An arginine on one helix of the target, an Hpt domain-containing protein from Granulicella, meets both an aspartate and another arginine from the starting antibody Fv. Around it lie more basic side chains, a patch of leucines and several acidic residues.

Target sequence: MAGGVTSPNEKTKALLASLWERNKPILLERLAVLNQAATADPLPPELKAEAASVAHKLAGTLGMFGHMAATRLAQELEATLEAETPDRTRLSKLATELRRNLPQL

Starting Fv: VH: QITLKESGPTLVKPTQTLTLTCTVSGFLYKFGEVHWIRQPPGKALEWLGVIWIRGYTNYNAAFMSRLTITKDNSKNQVVLTMNNMDPVDTATYYCARDTGIIAEVAYWGQGTLVTVSS VL: DIQMTQSPSSLSASVGDRVTITCKASQDIDIRVAWYQQKPGKAPKLLIYDADILFTGVPDRFSGSGYGTDFTFTISSLQPEDIATYFCQQNFNSPRTFGQGTKLEIK

Co-folded model of the target and the binder:
Amino acid sequence: MAGGVTSPNEKTKALLASLWERNKPILLERLAVLNQAATADPLPPELKAEAASVAHKLAGTLGMFGHMAATRLAQELEATLEAETPDRTRLSKLATELRRNLPQL
Amino acid sequence: QITLKESGPTLVKPTQTLTLTCTVSGFLYKFGEVHWIRQPPGKALEWLGVIWIRGYTNYNAAFMSRLTITKDNSKNQVVLTMNNMDPVDTATYYCARDTGIIAEVAYWGQGTLVTVSS
Amino acid sequence: DIQMTQSPSSLSASVGDRVTITCKASQDIDIRVAWYQQKPGKAPKLLIYDADILFTGVPDRFSGSGYGTDFTFTISSLQPEDIATYFCQQNFNSPRTFGQGTKLEIK
């Protein structure tokens, strides 16, 4: 537990907001890759692999910023993309829900 | 702002190859796709295909035997090539784009009329 | 291919009327429907995506709803500038497919 003053909590919030702004461009790129993978038919193997890696990284970043619903959706996207033949219906639904659960970007 | 403009208008004879260039500017984000969509006179829109920023493509199976979409990122251009044109291919051809954020086509060119006639 | 069946094919209404257009998908497409407005000689203009989300800058008299196979587009109070053809589009599966359109006219 922090034994600190309320000022340290304010500095932490300011730092997280700054980190969020610096991470926005890569978050948007990752979202775009996931949206492409969810709509591609057929899904190229290289895009599938990239999208799985991107979903993993996105889950980590969203979790760091406390976006827990979006984190779980990114984790489910990763798991779905890692299947040999991903369920396209599930990919589409998960990507749609992720877009609805993202913080304002 | 995002803008798209198709080359043309174009008159093409039956059996000839159509080449259309879409020039894209004002990207909000680099990470979106460019679609080609056509509209025959008085008829519904027909989706032809898409190319993504990384160069992956998907084509409508009805056209894929004679359709190629390529891009040149250095010129911000996407090129549609369609072989063996027929009078039924007469339509307004649009290039259109999604930013990748909403997963939906939002930005359309003005369209270019392609007429296939002897 | 997923067929999008739109009704009615044409509609005549007065300024201020509530206008409703429906679109039925040949299979479950979740919420992956968009609605477009197209005026003669112009490119389509996106109004609604993911069934019920208003695109940026679109007046709030436009709305959408639906899930699965049955989708509805509504103009709550028709304005003179709303004369256009309206159509739905699905992007659940390739190829993307479009409804045949509804021509909307003012009485």
């Amino acid at each position: 537990m922090a034994g600190g003053v309320t000022s340290p909590n304010e500095k932490t919030k300011a730092l997280l907001a700054s980190l969020w702004e610096r991470n926005k461009p890569i978050l948007l790129e990752r979202l775009a890759v996931l949206n492409q993978a969810a709509t591609a038919d057929p899904l190229p193997p290289e895009l599938k692999a990239e999208a799985a890696s991107v979903a993993h990284k996105l889950a980590g970043t969203l979790g760091m910023f406390g976006h827990m619903a979006a984190t779980r959706l990114a984790q489910e996207l990763e798991a779905t993309l890692e299947a040999e033949t991903p369920d396209r219906t599930r990919l589409s639904k998960l990507a749609t829900e992720l877009r609805r659960n993202l913080p304002q970007l | 702002q995002i803008t798209l403009k198709e080359s043309g208008p174009t008159l093409v004879k039956p059996t000839q190859t159509l080449t259309l260039t879409c020039t894209v500017s004002g990207f909000l984000y680099k990470f979106g796709e460019v679609h080609w969509i056509r509209q025959p006179p008085g008829k519904a829109l027909e989706w032809l295909g898409v190319i993504w920023i990384r160069g992956y493509t998907n084509y409508n199976a009805a056209f894929m035997s004679r359709l190629t979409i390529t891009k040149d990122n250095s010129k911000n251009q996407v090129v549609l090539t369609m072989n063996n044109m027929d009078p039924v291919d007469t339509a307004t051809y649009y290039c259109a784009r999604d930013t990748g954020i909403i997963a939906e086509v939002a930005y359309w060119g003005q369209g270019t009329l392609v007429t296939v006639s002897s | 291919d997923i067929q999008m069946t739109q009704s009615p094919s044409s509609l005549s209404a007065s300024v201020g009327d509530r206008v409703t257009i429906t679109c039925k998908a040949s299979q479950d497409i979740d919420i992956r429907v968009a609605w477009y407005q197209q005026k003669p000689g112009k490119a389509p203009k996106l109004l609604i995506y993911d069934a019920d989300i208003l695109f940026t800058g679109v007046p709030d008299r436009f709305s959408g709803s639906g899930y699965g196979t049955d989708f509805t587009f509504t103009i709550s109070s028709l304005q003179p500038e709303d004369i256009a053809t309206y159509f739905c589009q699905q992007n659940f599966n390739s190829p993307r497919t479009f409804g045949q359109g509804t021509k909307l006219e003012i009485k």

All structures and binding effects here are computed predictions, and none is measured. HC and LC mark the antibody's heavy and light chains, each numbered sequentially; residues without a chain label, such as that arginine, Arg99, are the target's.

Round 1 pairs HC I102L with LC N93D, for a large predicted loss. HC Ile102 only grazes Arg99, while LC Asn93 hydrogen-bonds to Arg88. Aspartate could in principle suit that arginine, but the edited complex cannot be modelled reliably, so the cause stays open.

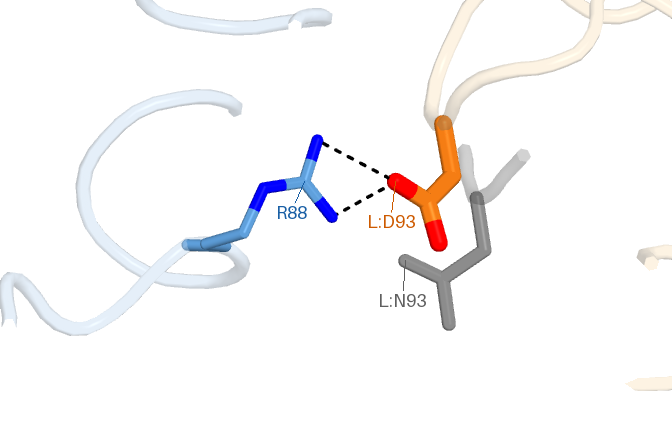
LC N93D beside target Arg88, with the old side chain gray, the new one orange and the target blue. Here and below, any dashes link polar atoms that lie close in one sampled model; some don't hold up in repeat predictions, and the text doesn't count them.

Round 2, HC F31Y with LC R32K, ranks far lower. HC Tyr31 keeps Glu29 and adds Ala32 and Gln36 contacts; LC Lys32 hydrogen-bonds to Thr96 but leaves a positive charge near Arg99. Light-chain packing on Lys93 and Asp41 disappears, perhaps outweighing the additions.

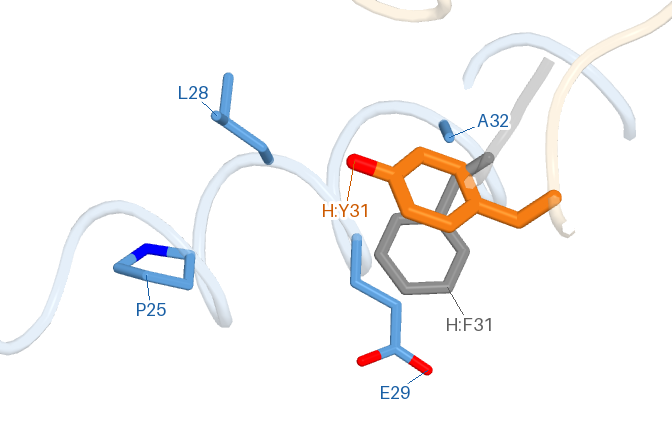
HC F31Y with target Pro25, Leu28, Glu29 and Ala32.

In round 3, HC I101M and LC F55H leave predicted binding about unchanged and are not kept. Methionine lies against Leu28 as isoleucine does, and LC position 55 stays out of steady contact. A new salt bridge from LC Asp30 to Lys93 brings no evident benefit.

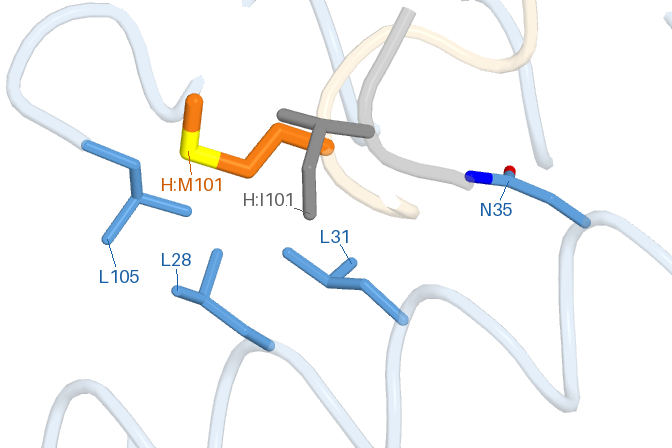
HC I101M among target Leu28, Leu31, Asn35 and Leu105.

Round 4 combines LC I31E and LC D50W and is predicted to impair binding severely. LC Ile31 rests on Thr96, and LC Asp50 forms a salt bridge with Arg99. Tryptophan cannot keep that charge pairing, a plausible cost, though no dependable structure emerges to check it.

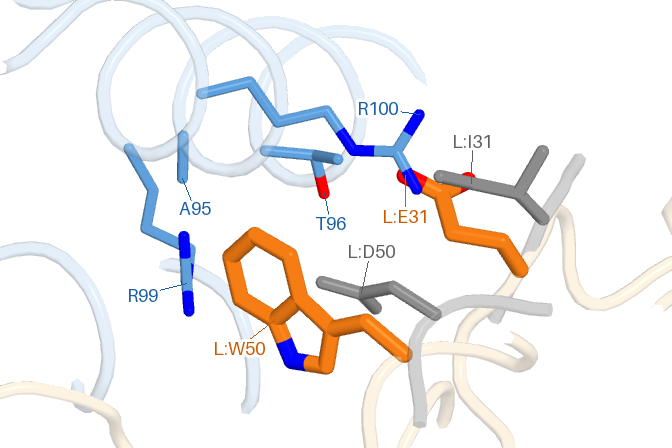
LC D50W and LC I31E near target Thr96, Arg99 and Arg100.

HC I102N and LC F92Y, in round 5, rank far lower. The first makes a peripheral hydrophobic residue polar; the second adds a hydroxyl to a ring lying against Thr89 and Ser92. The resulting pose is too uncertain to implicate either.

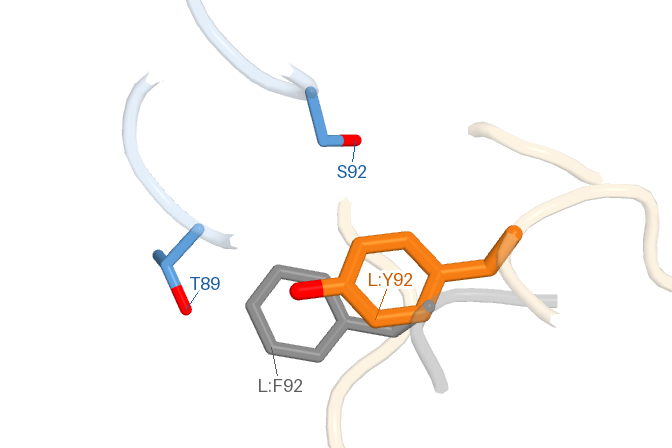
LC F92Y beside target Thr89 and Ser92.

Round 6 joins HC I101M to LC R32Q, and the predicted loss is large. Methionine is tolerated in round 3, and glutamine should ease repulsion from Arg99. With no trustworthy placement of the Fv, contacts do not explain this result.

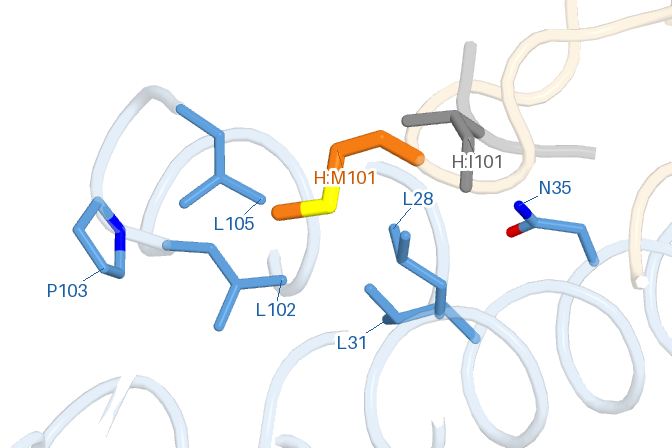
HC I101M with target Leu28, Leu31, Leu102 and Leu105.

Round 7, HC I101L with HC I102Q, ranks lower. HC Leu101 keeps Leu28 and adds Leu31 and a backbone hydrogen bond to Arg99, while HC Gln102 just brushes Asn35. The cost may lie in losing the HC Gly100 backbone bond to Asn35 and the LC Asp30 contact with Lys93.

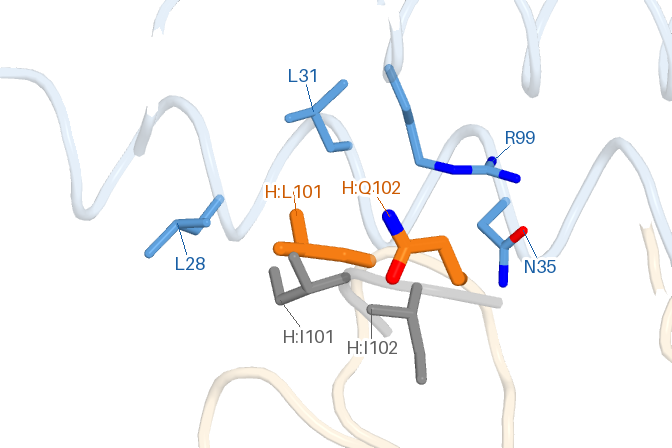
HC I101L and HC I102Q near target Leu28, Leu31, Asn35 and Arg99.

In round 9's predecessor, round 8, HC F31Q and HC Y56W bring a large predicted loss. HC Phe31 lies on Glu29, and HC Tyr56 covers Pro44, Glu46 and Leu47. Removing one ring and enlarging the other may spoil the fit, but the new contacts cannot be assigned.

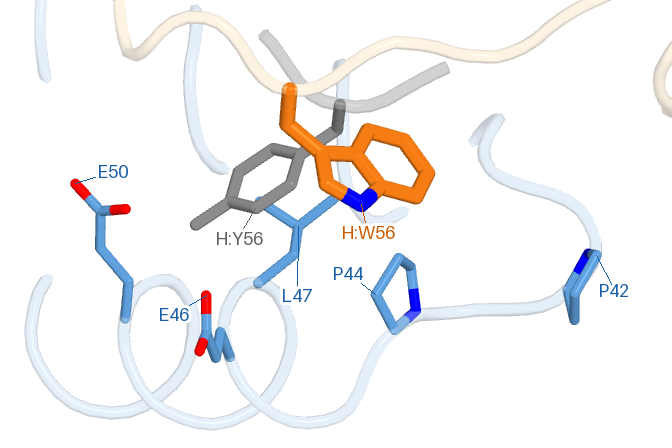
HC Y56W near target Pro44, Glu46, Leu47 and Glu50.

Round 9 makes HC F31V and HC A103P, which are predicted to impair binding. Both positions keep their partners, and packing on Val33 and Arg100 appears elsewhere. However, backbone hydrogen bonds to Asn35 and Arg88 vanish, along with a Lys93 contact. Proline's rigid ring might distort CDR-H3.

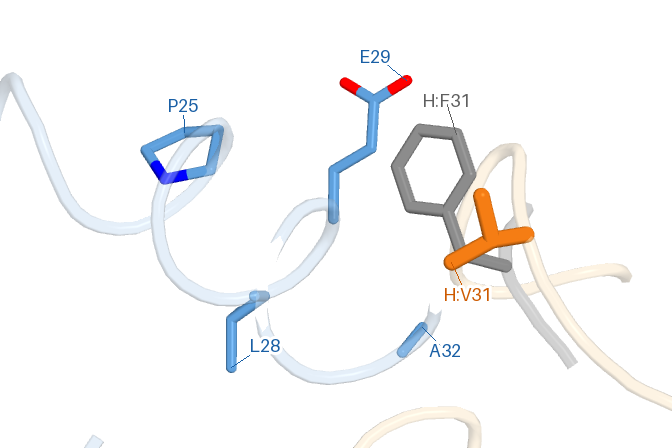
HC F31V with target Pro25, Leu28, Glu29 and Ala32.

With HC Y56N and LC D30E, round 10 ranks far lower. Asparagine offers less surface than tyrosine to Pro44 and Leu47, and glutamate lengthens the side chain beside Lys93. Either could matter, but the binding arrangement is unresolved.

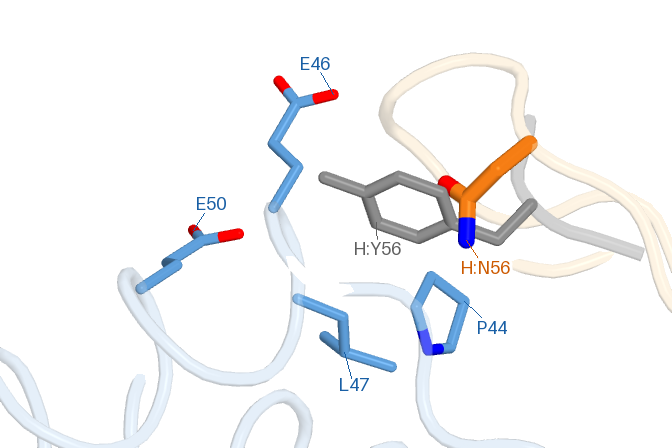
HC Y56N near target Pro44, Glu46, Leu47 and Glu50.

Round 11 introduces LC D30N and LC I31V, a predicted gain over the starting Fv. LC Asn30 keeps the Lys93 packing without a charge, and the smaller LC Val31 only skims Thr96 and Arg100. These contacts do not clearly explain the gain. Both edits carry forward in the best design so far.

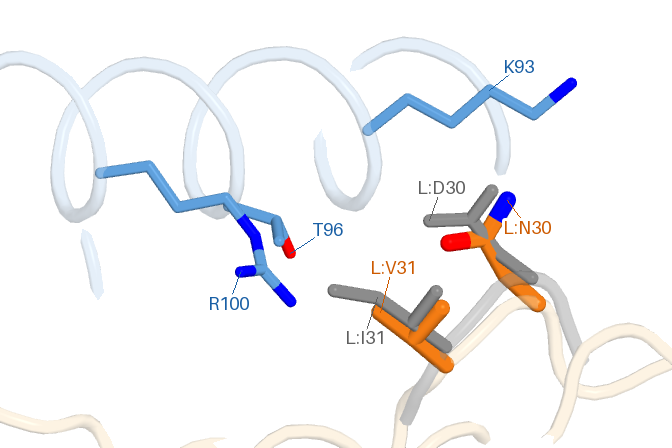
LC I31V and LC D30N beside target Lys93, Thr96 and Arg100.

Round 12 adds HC I101L and LC N93S, which rank about level with that design and are dropped. Leucine preserves the Leu28 contact, while LC position 93 trades a hydrogen bond to Arg88 for one to Asp41, apparently an even exchange.

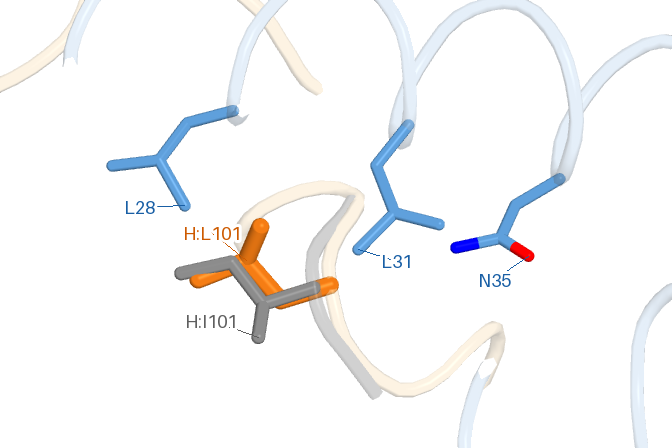
HC I101L with target Leu28, Leu31 and Asn35.

In round 13, HC G32A and LC D50F give a predicted loss. HC position 32 has no steady partner before or after. LC Phe50 lies across Thr96, Arg99 and Arg100 but forfeits the Arg99 salt bridge, and HC Gly100 loses its bond to Asn35. New hydrogen bonds elsewhere seem not to compensate.

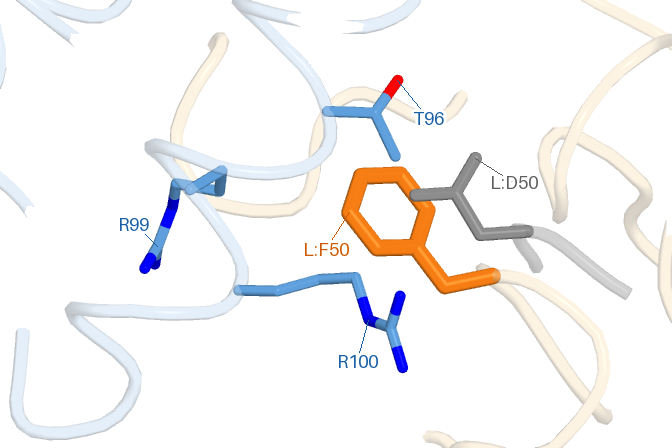
LC D50F beside target Thr96, Arg99 and Arg100.

Round 14, HC G100A with HC I101M, is predicted to improve binding. HC Ala100 retains the backbone bond to Asn35 and now nestles against Leu28, Leu31 and Ala32. Where isoleucine meets Leu28, HC Met101 reaches Leu31, Leu102 and Leu105. Elsewhere, Asp41 contacts rearrange and LC Ser94 gains a backbone bond to Thr39. Fuller burial of the leucine patch probably helps, though methionine brings no gain in its earlier pairings. Both edits are kept.

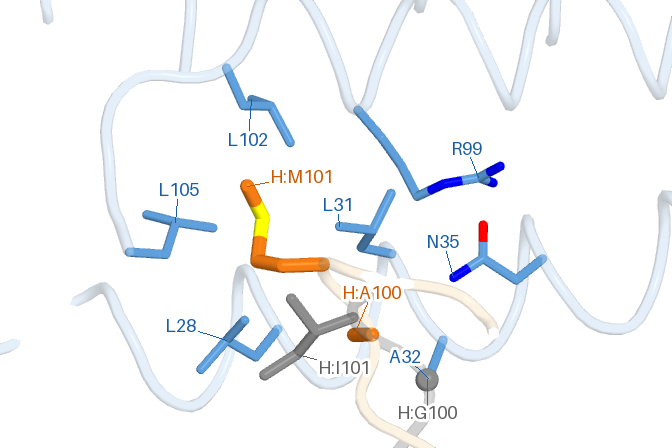
HC I101M and HC G100A among target Leu28, Leu31, Ala32, Asn35, Leu102 and Leu105.

HC Y56R and LC S94T, in round 15, rank higher than the best design so far. HC Arg56 keeps tyrosine's Leu47 contact and takes over the Glu50 salt bridge from HC Arg54; its long chain and charged tip plausibly suit this mixed surface. LC Thr94 preserves the Thr39 bond. Hydrogen bonds form from HC Glu33 to Gln36 and LC Tyr67 to Lys93, while HC Met101 leaves Leu31. The pair carries forward.

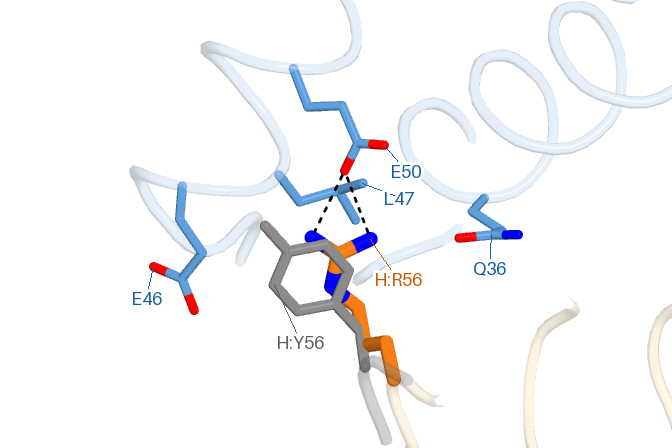
HC Y56R with target Gln36, Glu46, Leu47 and Glu50.

Round 16 applies HC F31K and LC R32Q, for a predicted loss. HC Phe31 by now has no steady contact, whereas lysine reaches Pro25. LC Gln32 replaces the like charge near Arg99 with a hydrogen bond to Thr96. Both changes look favorable, leaving the loss unexplained, and neither is kept.

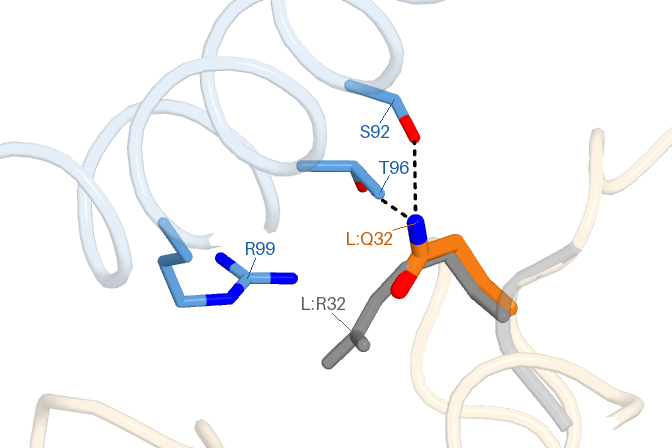
LC R32Q near target Ser92, Thr96 and Arg99.

The overall best is the round 15 design, which carries HC Y56R, G100A and I101M with LC D30N, I31V and S94T. It ranks far higher than the start, and its interface is predicted with confidence.

Final Fv: VH: QITLKESGPTLVKPTQTLTLTCTVSGFLYKFGEVHWIRQPPGKALEWLGVIWIRGRTNYNAAFMSRLTITKDNSKNQVVLTMNNMDPVDTATYYCARDTAMIAEVAYWGQGTLVTVSS VL: DIQMTQSPSSLSASVGDRVTITCKASQDINVRVAWYQQKPGKAPKLLIYDADILFTGVPDRFSGSGYGTDFTFTISSLQPEDIATYFCQQNFNTPRTFGQGTKLEIK

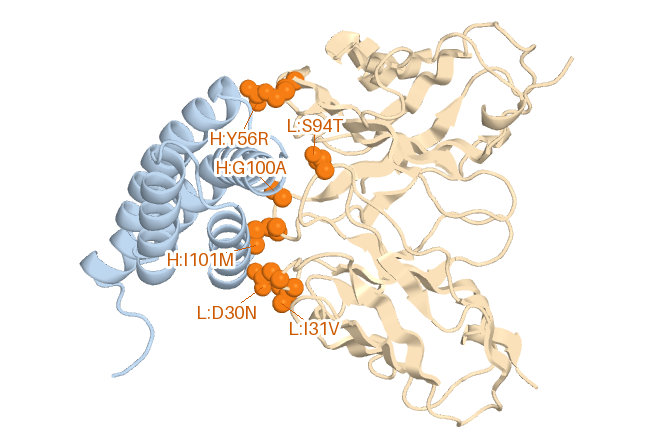
The final complex, with the target pale blue, the Fv pale orange and side chains changed from the start as orange spheres.

Against this target, the predictions favor a hydrophobic CDR-H3 on the leucine patch: small HC Ala100, its backbone bonded to Asn35, beside long, flexible HC Met101. Around it they favor complementary charges, with HC Arg54 at Glu29, HC Arg56 at Glu50 and LC Asp50 at Arg99. Aromatic HC Trp52 and LC Phe92 cover Gln36 and the Thr89 and Ser92 surface, while neutral, polar LC Asn30, LC Asn93 and LC Thr94 meet Lys93, Asp41 and Thr39.

Because the edits come in pairs, the cautions are inferences. The predictions disfavor aromatics at LC position 50, replacing HC Ile102 or HC Phe31, and changes that break the backbone bond to Asn35. They also favor keeping LC Arg32 despite its nearness to Arg99, since every design that replaces it ranks lower.